# Tuning a minibinder against serine 3-dehydrogenase

The target is serine 3-dehydrogenase from Enterobacterales, and the sequence used here may cover only one domain of it. The binding site is a largely hydrophobic surface, made of a stretch of β-strand and the helices on either side.

Target sequence: MMKRVLITGASSGIGKQLALDYFAEGWQVIACGRDETRLVQLSTQCPSIEIRRFDMTDLAATREALAQCQADLVILCAGTCEYLDNGVVDAERVARVLNTNLLGPVNCLDAIFNSHGHQTV

Starting binder, 64 residues: NKEIAKEAREKSIKHGAGKIVSKLPKDESGKIIPVILVLQSKKFDDDPIANLAISDIDKILDQL

The two are predicted to dock like this:
């Protein structure tokens, strides 16, 4: 049975490189990201790669996109770093970093591992 | 499953990952599904906000 790897942040950077690696090794790759153009480019290069375009900082969209998704490996790529200049606190910059690097991955873990939401014990 | 996680970590390092968290959580059926969190840049070594996010996700993964 073919092994399945789910990769977030797969449209660029390390996530894209990992998607190409696993495709070359015969895995079924599920490539997730926000950038539809880059995801389509990836699937054009590697036709068997499934693309899932969604904003992982949106919990409902993430749950819908990853509902019943079976994976044997999950790779969560976080890619955003915005520095604070000279000790100036910029709440919008901090929020963008936390949303991308913390909330997004947590939403994905919820969708993947919390598929048993009516657990009675 | 440790071998799958080890290979994913090695591939991530090869592509220049800054920090990697690797865990072997189980879903409700008892299936081990390796989870690899990858920061894409070594710039994250100096970013306190990104480091905090990794620490929180690491703790969440410990409880799965």
């Amino acid at each position: 049975m073919m092994k399945r790897v789910l990769i977030t942040g797969a449209s660029s950077g390390i996530g894209k490189q990992l998607a190409l690696d696993y495709f070359a090794e015969g895995w079924q790759v599920i490539a997730c990201g926000r950038d539809e153009t880059r995801l389509v480019q990836l699937s054009t290069q590697c036709p068997s790669i499934e693309i899932r375009r969604f904003d992982m900082t949106d919990l409902a969209a993430t749950r819908e996109a990853l509902a019943q998704c079976q994976a044997d490996l999950v790779i969560l790529c976080a890619g955003t770093c915005e520095y604070l200049d000279n000790g100036v606190v910029d709440a919008e910059r901090v929020a963008r970093v936390l949303n991308t690097n913390l909330l997004g991955p947590v939403n994905c873990l919820d969708a993947i591992f919390n598929s048993h939401g009516h657990q009675t014990v | 499953n440790k071998e799958i996680a080890k290979e994913a970590r090695e591939k991530s390092i090869k592509h220049g990952a800054g920090k990697i968290v690797s865990k072997l959580p189980k879903d409700e059926s008892g299936k081990i599904i390796p989870v690899i969190l990858v920061l894409q840049s070594k710039k994250f070594d100096d970013d306190p906000i990104a480091n905090l996010a990794i620490s929180d996700i690491d703790k969440i993964l410990d409880q799965l």

All structures and outcomes below are computed, so "better" and "worse" describe predictions rather than measured affinities. Each step mutates the best design so far and is judged against it.

## Step 1: A8L

According to the structural model, A8L increases binding to the target. Ala8, in the binder's first helix, reaches only the target's Leu73. Leucine keeps that contact and adds Leu18, Tyr22 and Ile75, so it probably fills a hydrophobic hollow that alanine leaves open. The binder also resettles, with its Val35 gaining a backbone hydrogen bond to the target's Asp72 and its Lys31 losing a salt bridge to that residue. A8L carries forward.

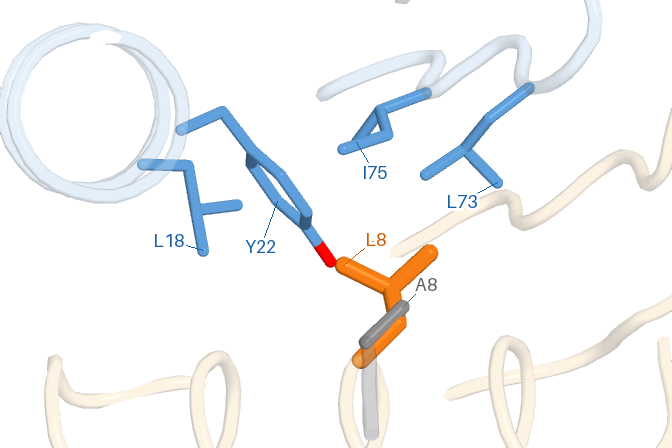
A8L beside target Leu18, Tyr22, Leu73 and Ile75, with the old side chain gray, the new one orange and target residues blue. These views use one predicted model apiece and draw its polar contacts as dashes; the text counts only contacts that most of the models share.

## Step 2: I4Q + Q40N

In the presence of I4Q + Q40N, predicted binding appears greatly diminished. Ile4, in the first helix, rests against the target's Trp27 and Leu73, while glutamine holds only Trp27. On the binder's strand, Asn40 makes hydrogen bonds to the backbone of target Ala78 and Gly79, where Gln40 had little contact. However, the binder moves and its Leu8 also loses Leu73. Uncovering that hydrophobic spot may outweigh the new bonds, though neither mutation is tested alone. Both are dropped.

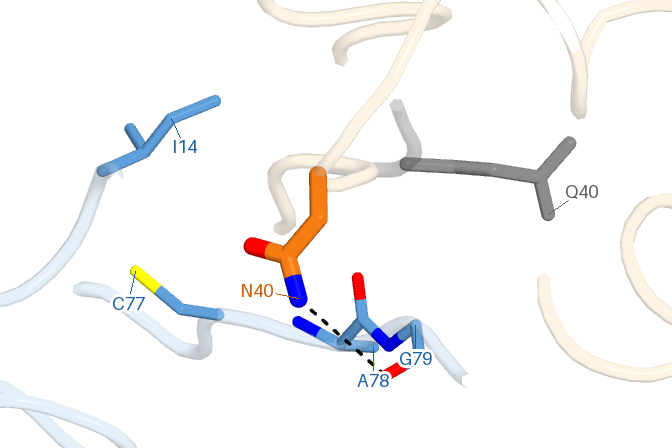
Q40N near target Ile14, Cys77, Ala78 and Gly79, with the old binder overlaid on the new pose.

## Step 3: P25V

In the P25V variant, the binder's predicted hold on the target is far weaker. Pro25 sits in a binder loop and has no consistent target contact at this stage, yet with valine the model cannot place the binder reliably. Contacts don't explain this, but the loop's shape may be involved. Proline stays.

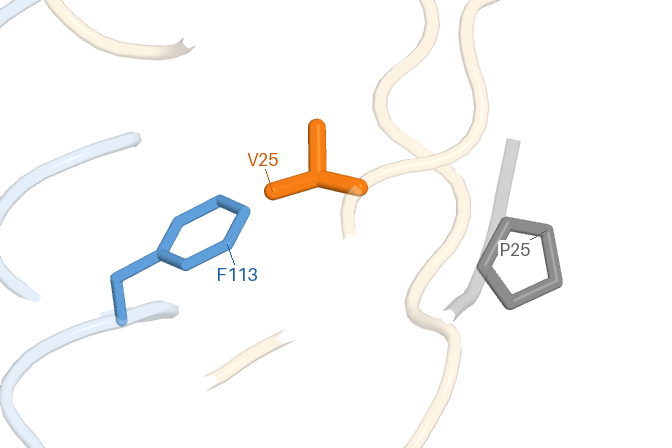
P25V near target Phe113, with the variant overlaid on the earlier pose.

## Step 4: L37I + I57L

Introduced into the binder, L37I + I57L gives a predicted affinity that is compromised. Strand residue 37 keeps its backbone hydrogen bonds to the target's Val74 and Leu76. Residue 57, in the second helix, still meets the target's Leu102 and Pro105. The visible loss is elsewhere, between binder Leu39 and target Ile14. Leucine and isoleucine differ only in branching, which suggests that the fit is sensitive to shape at one or both positions. Neither is kept.

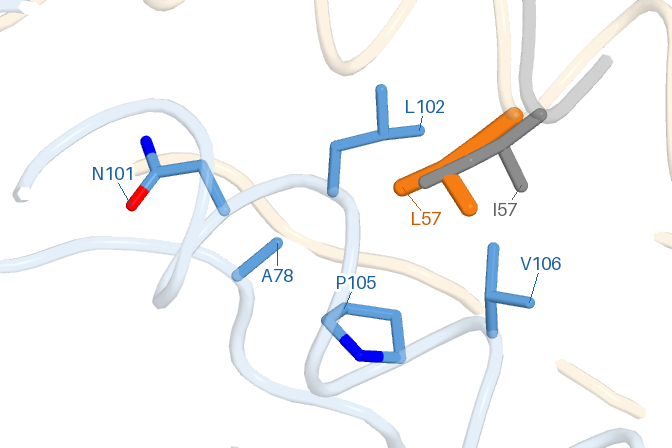
I57L among target Ala78, Asn101, Leu102, Pro105 and Val106.

## Step 5: Q40R

In silico, Q40R should lower affinity for the target. Gln40 only grazes the target's Ala78 and Asn101, and arginine does little more, also brushing Ile14. Binder Leu39 gains a contact with target Ile75, so lost packing is not an obvious cause. Perhaps a long, charged side chain is costly here without an acidic partner. Glutamine stays.

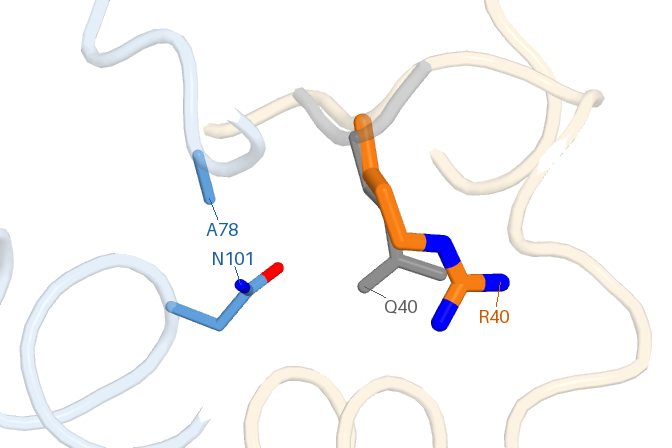
Q40R beside target Ala78 and Asn101.

## Step 6: K11I + L64M

With K11I + L64M on the binder, predicted binding is sharply down against the best design so far. Lys11, in the first helix, lays its hydrocarbon stem along the target's Leu18 and Tyr22 and forms a salt bridge with Glu25. Isoleucine retains only Leu18. At the binder's C-terminus, Met64 adds target Leu109 to the existing Phe113 contact. The binder also shifts, and its His15 loses packing against target Leu18 and Asp21. Losing lysine is the likelier cause, though the pair isn't separated. Both are discarded.

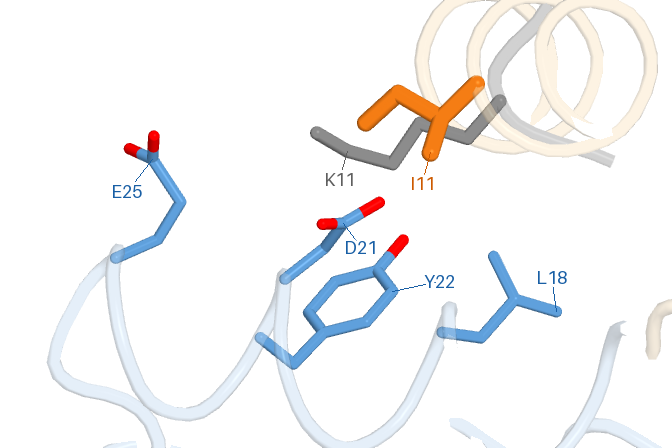
K11I facing target Leu18, Asp21, Tyr22 and Glu25.

## Step 7: P25V + I57V

According to the structural model, P25V + I57V greatly decreases binding, and no dependable bound arrangement emerges. Valine at 57 offers one carbon less to the target's Leu102 and Pro105, which could loosen the packing. But P25V alone has the same effect in step 3, so we learn little about I57V. Neither is adopted.

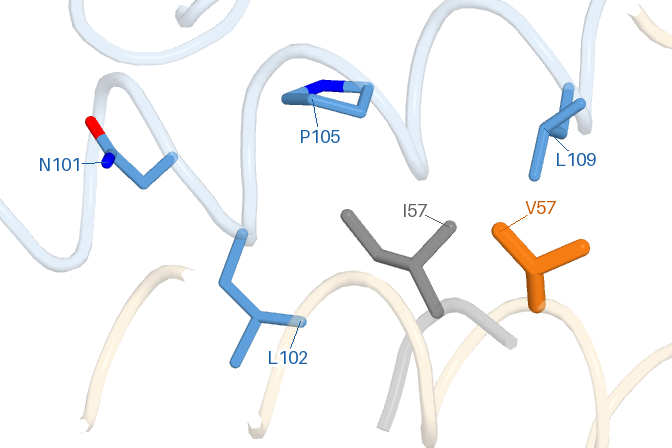
I57V near target Asn101, Leu102, Pro105 and Leu109, with the variant overlaid on the earlier pose.

## Step 8: I33W + A50I

In the presence of I33W + A50I, predicted binding appears diminished. In the loop before the binder's strand, Trp33 keeps isoleucine's contact with target Phe113 and adds His118. In the second helix, Ile50 presses against target Val97, which alanine only skims. The added contacts don't account for the decline, though extra bulk may bring strain. The pair is dropped.

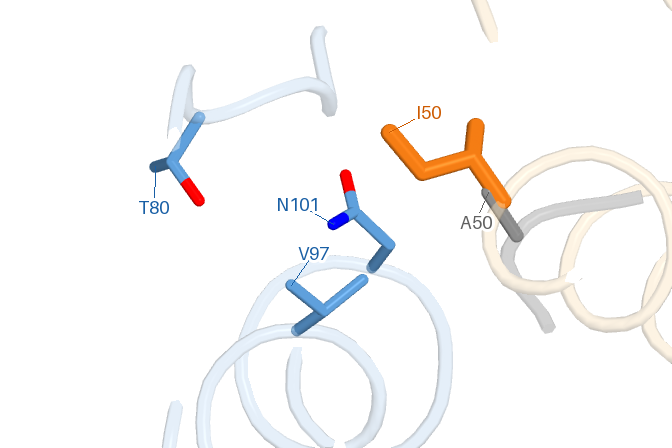
A50I beside target Thr80, Val97 and Asn101.

## Step 9: V35I + I36F

In the V35I + I36F variant, the modelled hold on the target is much weaker, and the binder's position becomes uncertain. Val35 normally makes backbone hydrogen bonds to the target's Asp72 and Val74 while touching Leu73, and Ile36 nestles against Leu109 and Phe113. Strand pairing needs the backbones close together, so enlarging these side chains may crowd the seam. Either or both could be responsible, and neither is kept.

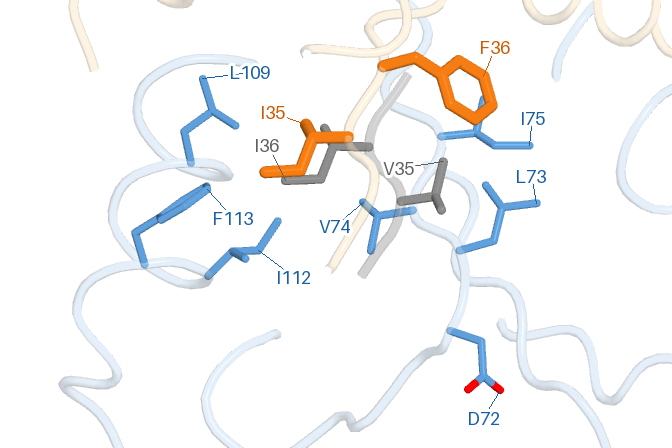
V35I + I36F, overlaid on the earlier pose, near target Asp72 to Ile75, Leu109, Ile112 and Phe113.

## Step 10: P34M + K43E

Introduced into the binder, P34M + K43E gives a predicted affinity that is improved. Pro34, just before the strand, touches the target's Asp72 and Val74. Methionine keeps Val74 and trades Asp72 for Ile112, a more natural partner for a flexible, nonpolar side chain. In the loop after the strand, Glu43 gives up lysine's salt bridge to target Glu82 and only brushes Cys81. Methionine looks like the source of the gain, but that is an inference. Both carry forward.

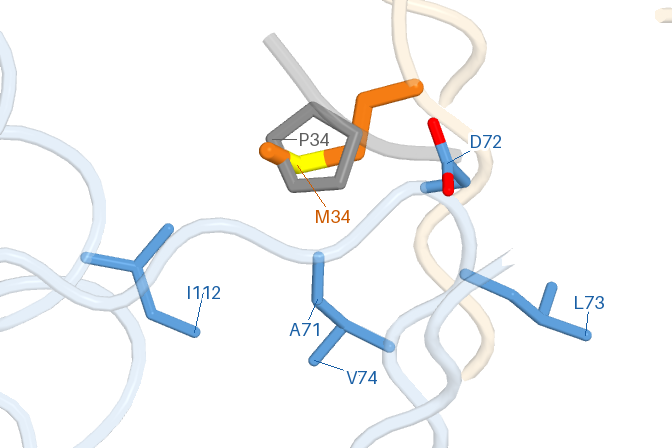
P34M among target Ala71, Asp72, Leu73, Val74 and Ile112.

## Step 11: K11L + G16Y

In silico, K11L + G16Y should lower affinity substantially, and the model finds no convincing placement. Leucine cannot replace Lys11's salt bridge to the target's Glu25, echoing step 6. Gly16, in the loop after the first helix, lies just within reach of target Ile14, and tyrosine could crowd that spot or distort the turn. The two effects cannot be disentangled, and both mutations are dropped.

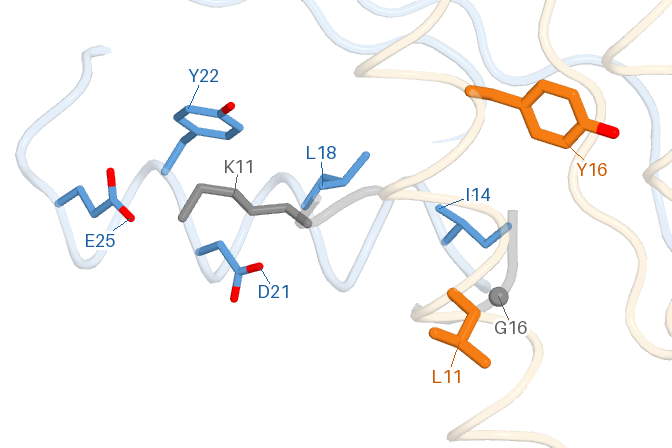
K11L + G16Y, overlaid on the earlier pose, near target Ile14, Leu18, Asp21, Tyr22 and Glu25.

## Step 12: P25V

With P25V on the updated binder, predicted binding is far below the best design so far. Pro25 now lies against the target's Phe113. With valine, the binder adopts a different pose, leaving residue 25 only faintly touching target Ile14. Since valine also fares badly in step 3, where there is no steady Phe113 contact to lose, it may disturb the loop itself. Proline is retained.

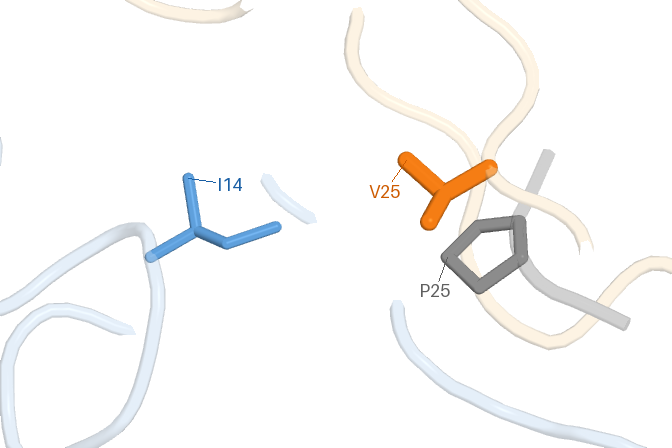
P25V near target Ile14, with the old binder overlaid on the new pose.

## Step 13: K2S + A5L

According to the structural model, K2S + A5L increases binding to the target. Both positions are in the binder's first helix, and neither makes a lasting target contact before or after. Contacts therefore offer no explanation, although an indirect effect on how the helix sits is possible. Both join the best design so far.

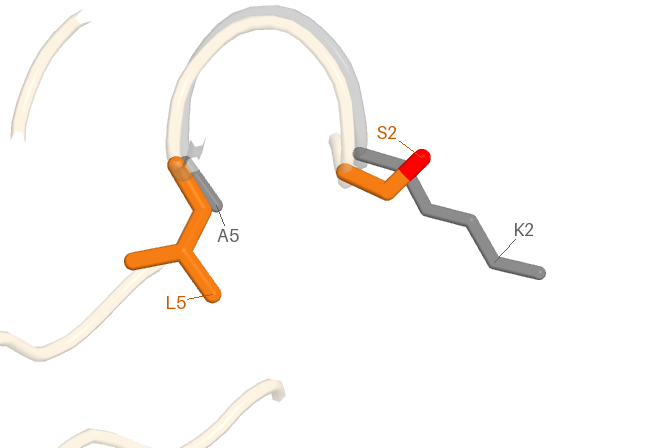
K2S + A5L, with no target residue close enough to draw.

## Step 14: V38Q + D47E

In the presence of V38Q + D47E, predicted binding appears severely diminished. Strand residue Val38 sits against the target's Leu76, whereas polar glutamine meets Pro105 instead. Loop residue Asp47 forms a salt bridge with target Arg93, but the longer glutamate lies against Tyr83 and loses that bridge despite having the same charge. Binder Leu39 also loses its backbone hydrogen bond to target Ala78. Either mutation could plausibly do the damage, and neither is kept.

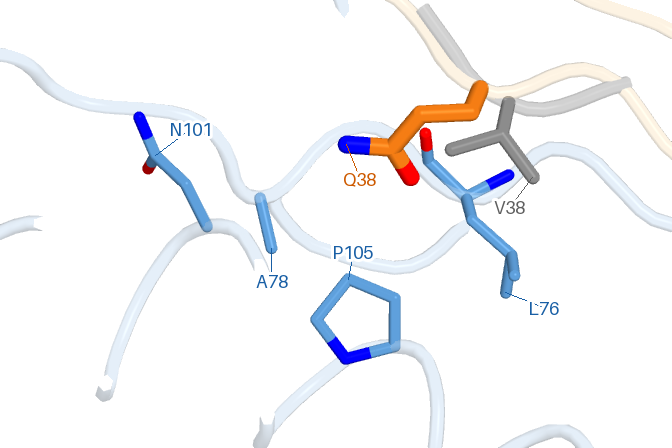
V38Q among target Leu76, Ala78, Asn101 and Pro105.

## Step 15: P25W + D56V

In the P25W + D56V variant, the binder's predicted hold is essentially unchanged. Trp25 preserves the contact with target Phe113, and Val56, in the second helix, engages target Leu102 more fully than aspartate does. Elsewhere, binder Ile36 gains target Val74, while binder Met34 loses it and Leu8 loses target Leu18. These changes may cancel. Proline is apparently replaceable, at least in this pairing, but the best design so far stands.

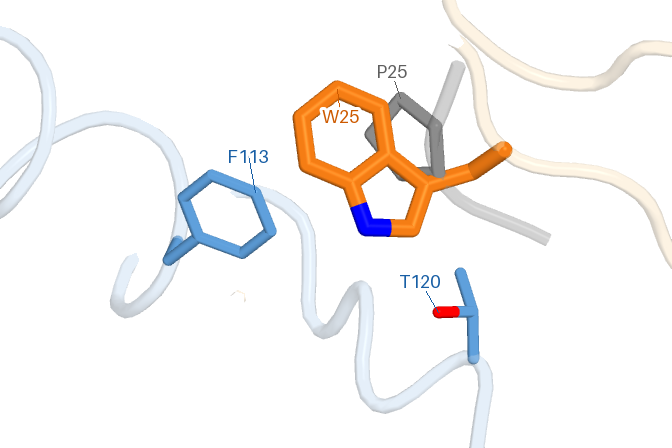
P25W beside target Phe113 and Thr120.

## Step 16: H15M

Introduced into the binder, H15M gives a predicted affinity that is badly compromised. His15, in the first helix, contacts the target's Ile14, Gln17, Leu18 and Asp21, and forms a hydrogen bond with Asp21. Methionine loses that bond and Ile14. Binder Lys11 picks up a salt bridge to Asp21, but binder Ile4 loses target Trp27 and Leu73, and Leu8 loses Leu18. Histidine probably helps seat the whole helix, and it stays.

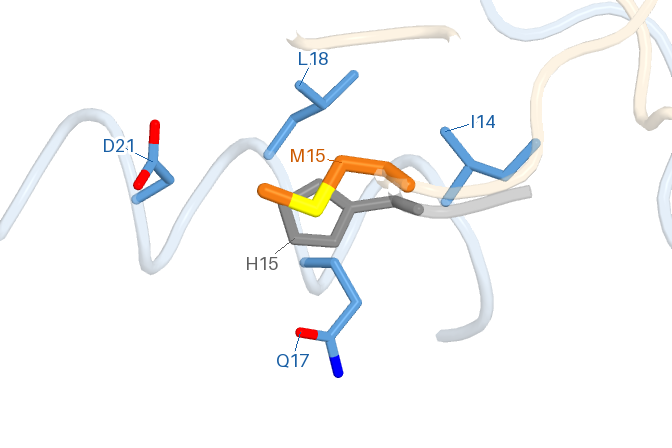
H15M facing target Ile14, Gln17, Leu18 and Asp21.

## What this target wants from a binder

The best design overall comes from step 13 and carries K2S + A5L + A8L + P34M + K43E. It is predicted to bind far better than the starting binder, with a confidently modelled interface.

Final binder: NSEILKELREKSIKHGAGKIVSKLPKDESGKIIMVILVLQSKEFDDDPIANLAISDIDKILDQL

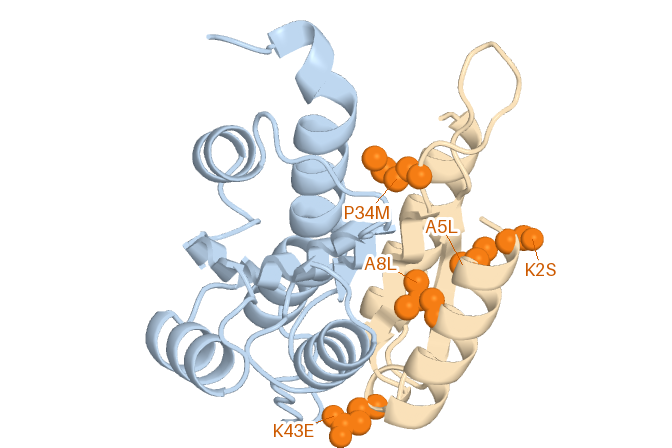
The final complex, with the target pale blue, the binder pale orange and side chains that differ from the start as orange spheres.

The predictions favor a binder strand that pairs with the target's backbone from Asp72 to Ala78, through binder Val35, Leu37 and Leu39. Its side chains are aliphatic, with Ile36 against the target's Leu109 and Phe113 and Val38 against Leu76. Just before the strand, Met34 reaches target Val74 and Ile112.

On the first helix, they favor hydrophobic residues at 4 and 8, especially a leucine spanning the target's Leu18, Tyr22, Leu73 and Ile75. Further along, polar partners are preferred: His15 for target Asp21 and, on less direct evidence, Lys11 for Glu25. On the other side, binder Ile49, Ala53, Ile57, Leu61 and Leu64 cover the target helix from Val94 to Phe113, while binder Asp47 pairs with Arg93.

The clearest things to avoid are valine at binder position 25, methionine at 15 and arginine at 40. Paired mutations also argue for caution about removing the charge at 11, enlarging 35 and 36, making 4 or 38 polar, or lengthening 47. Overall, the predictions favor nonpolar side chains that fit the available space while leaving the strand pairing and polar anchors intact.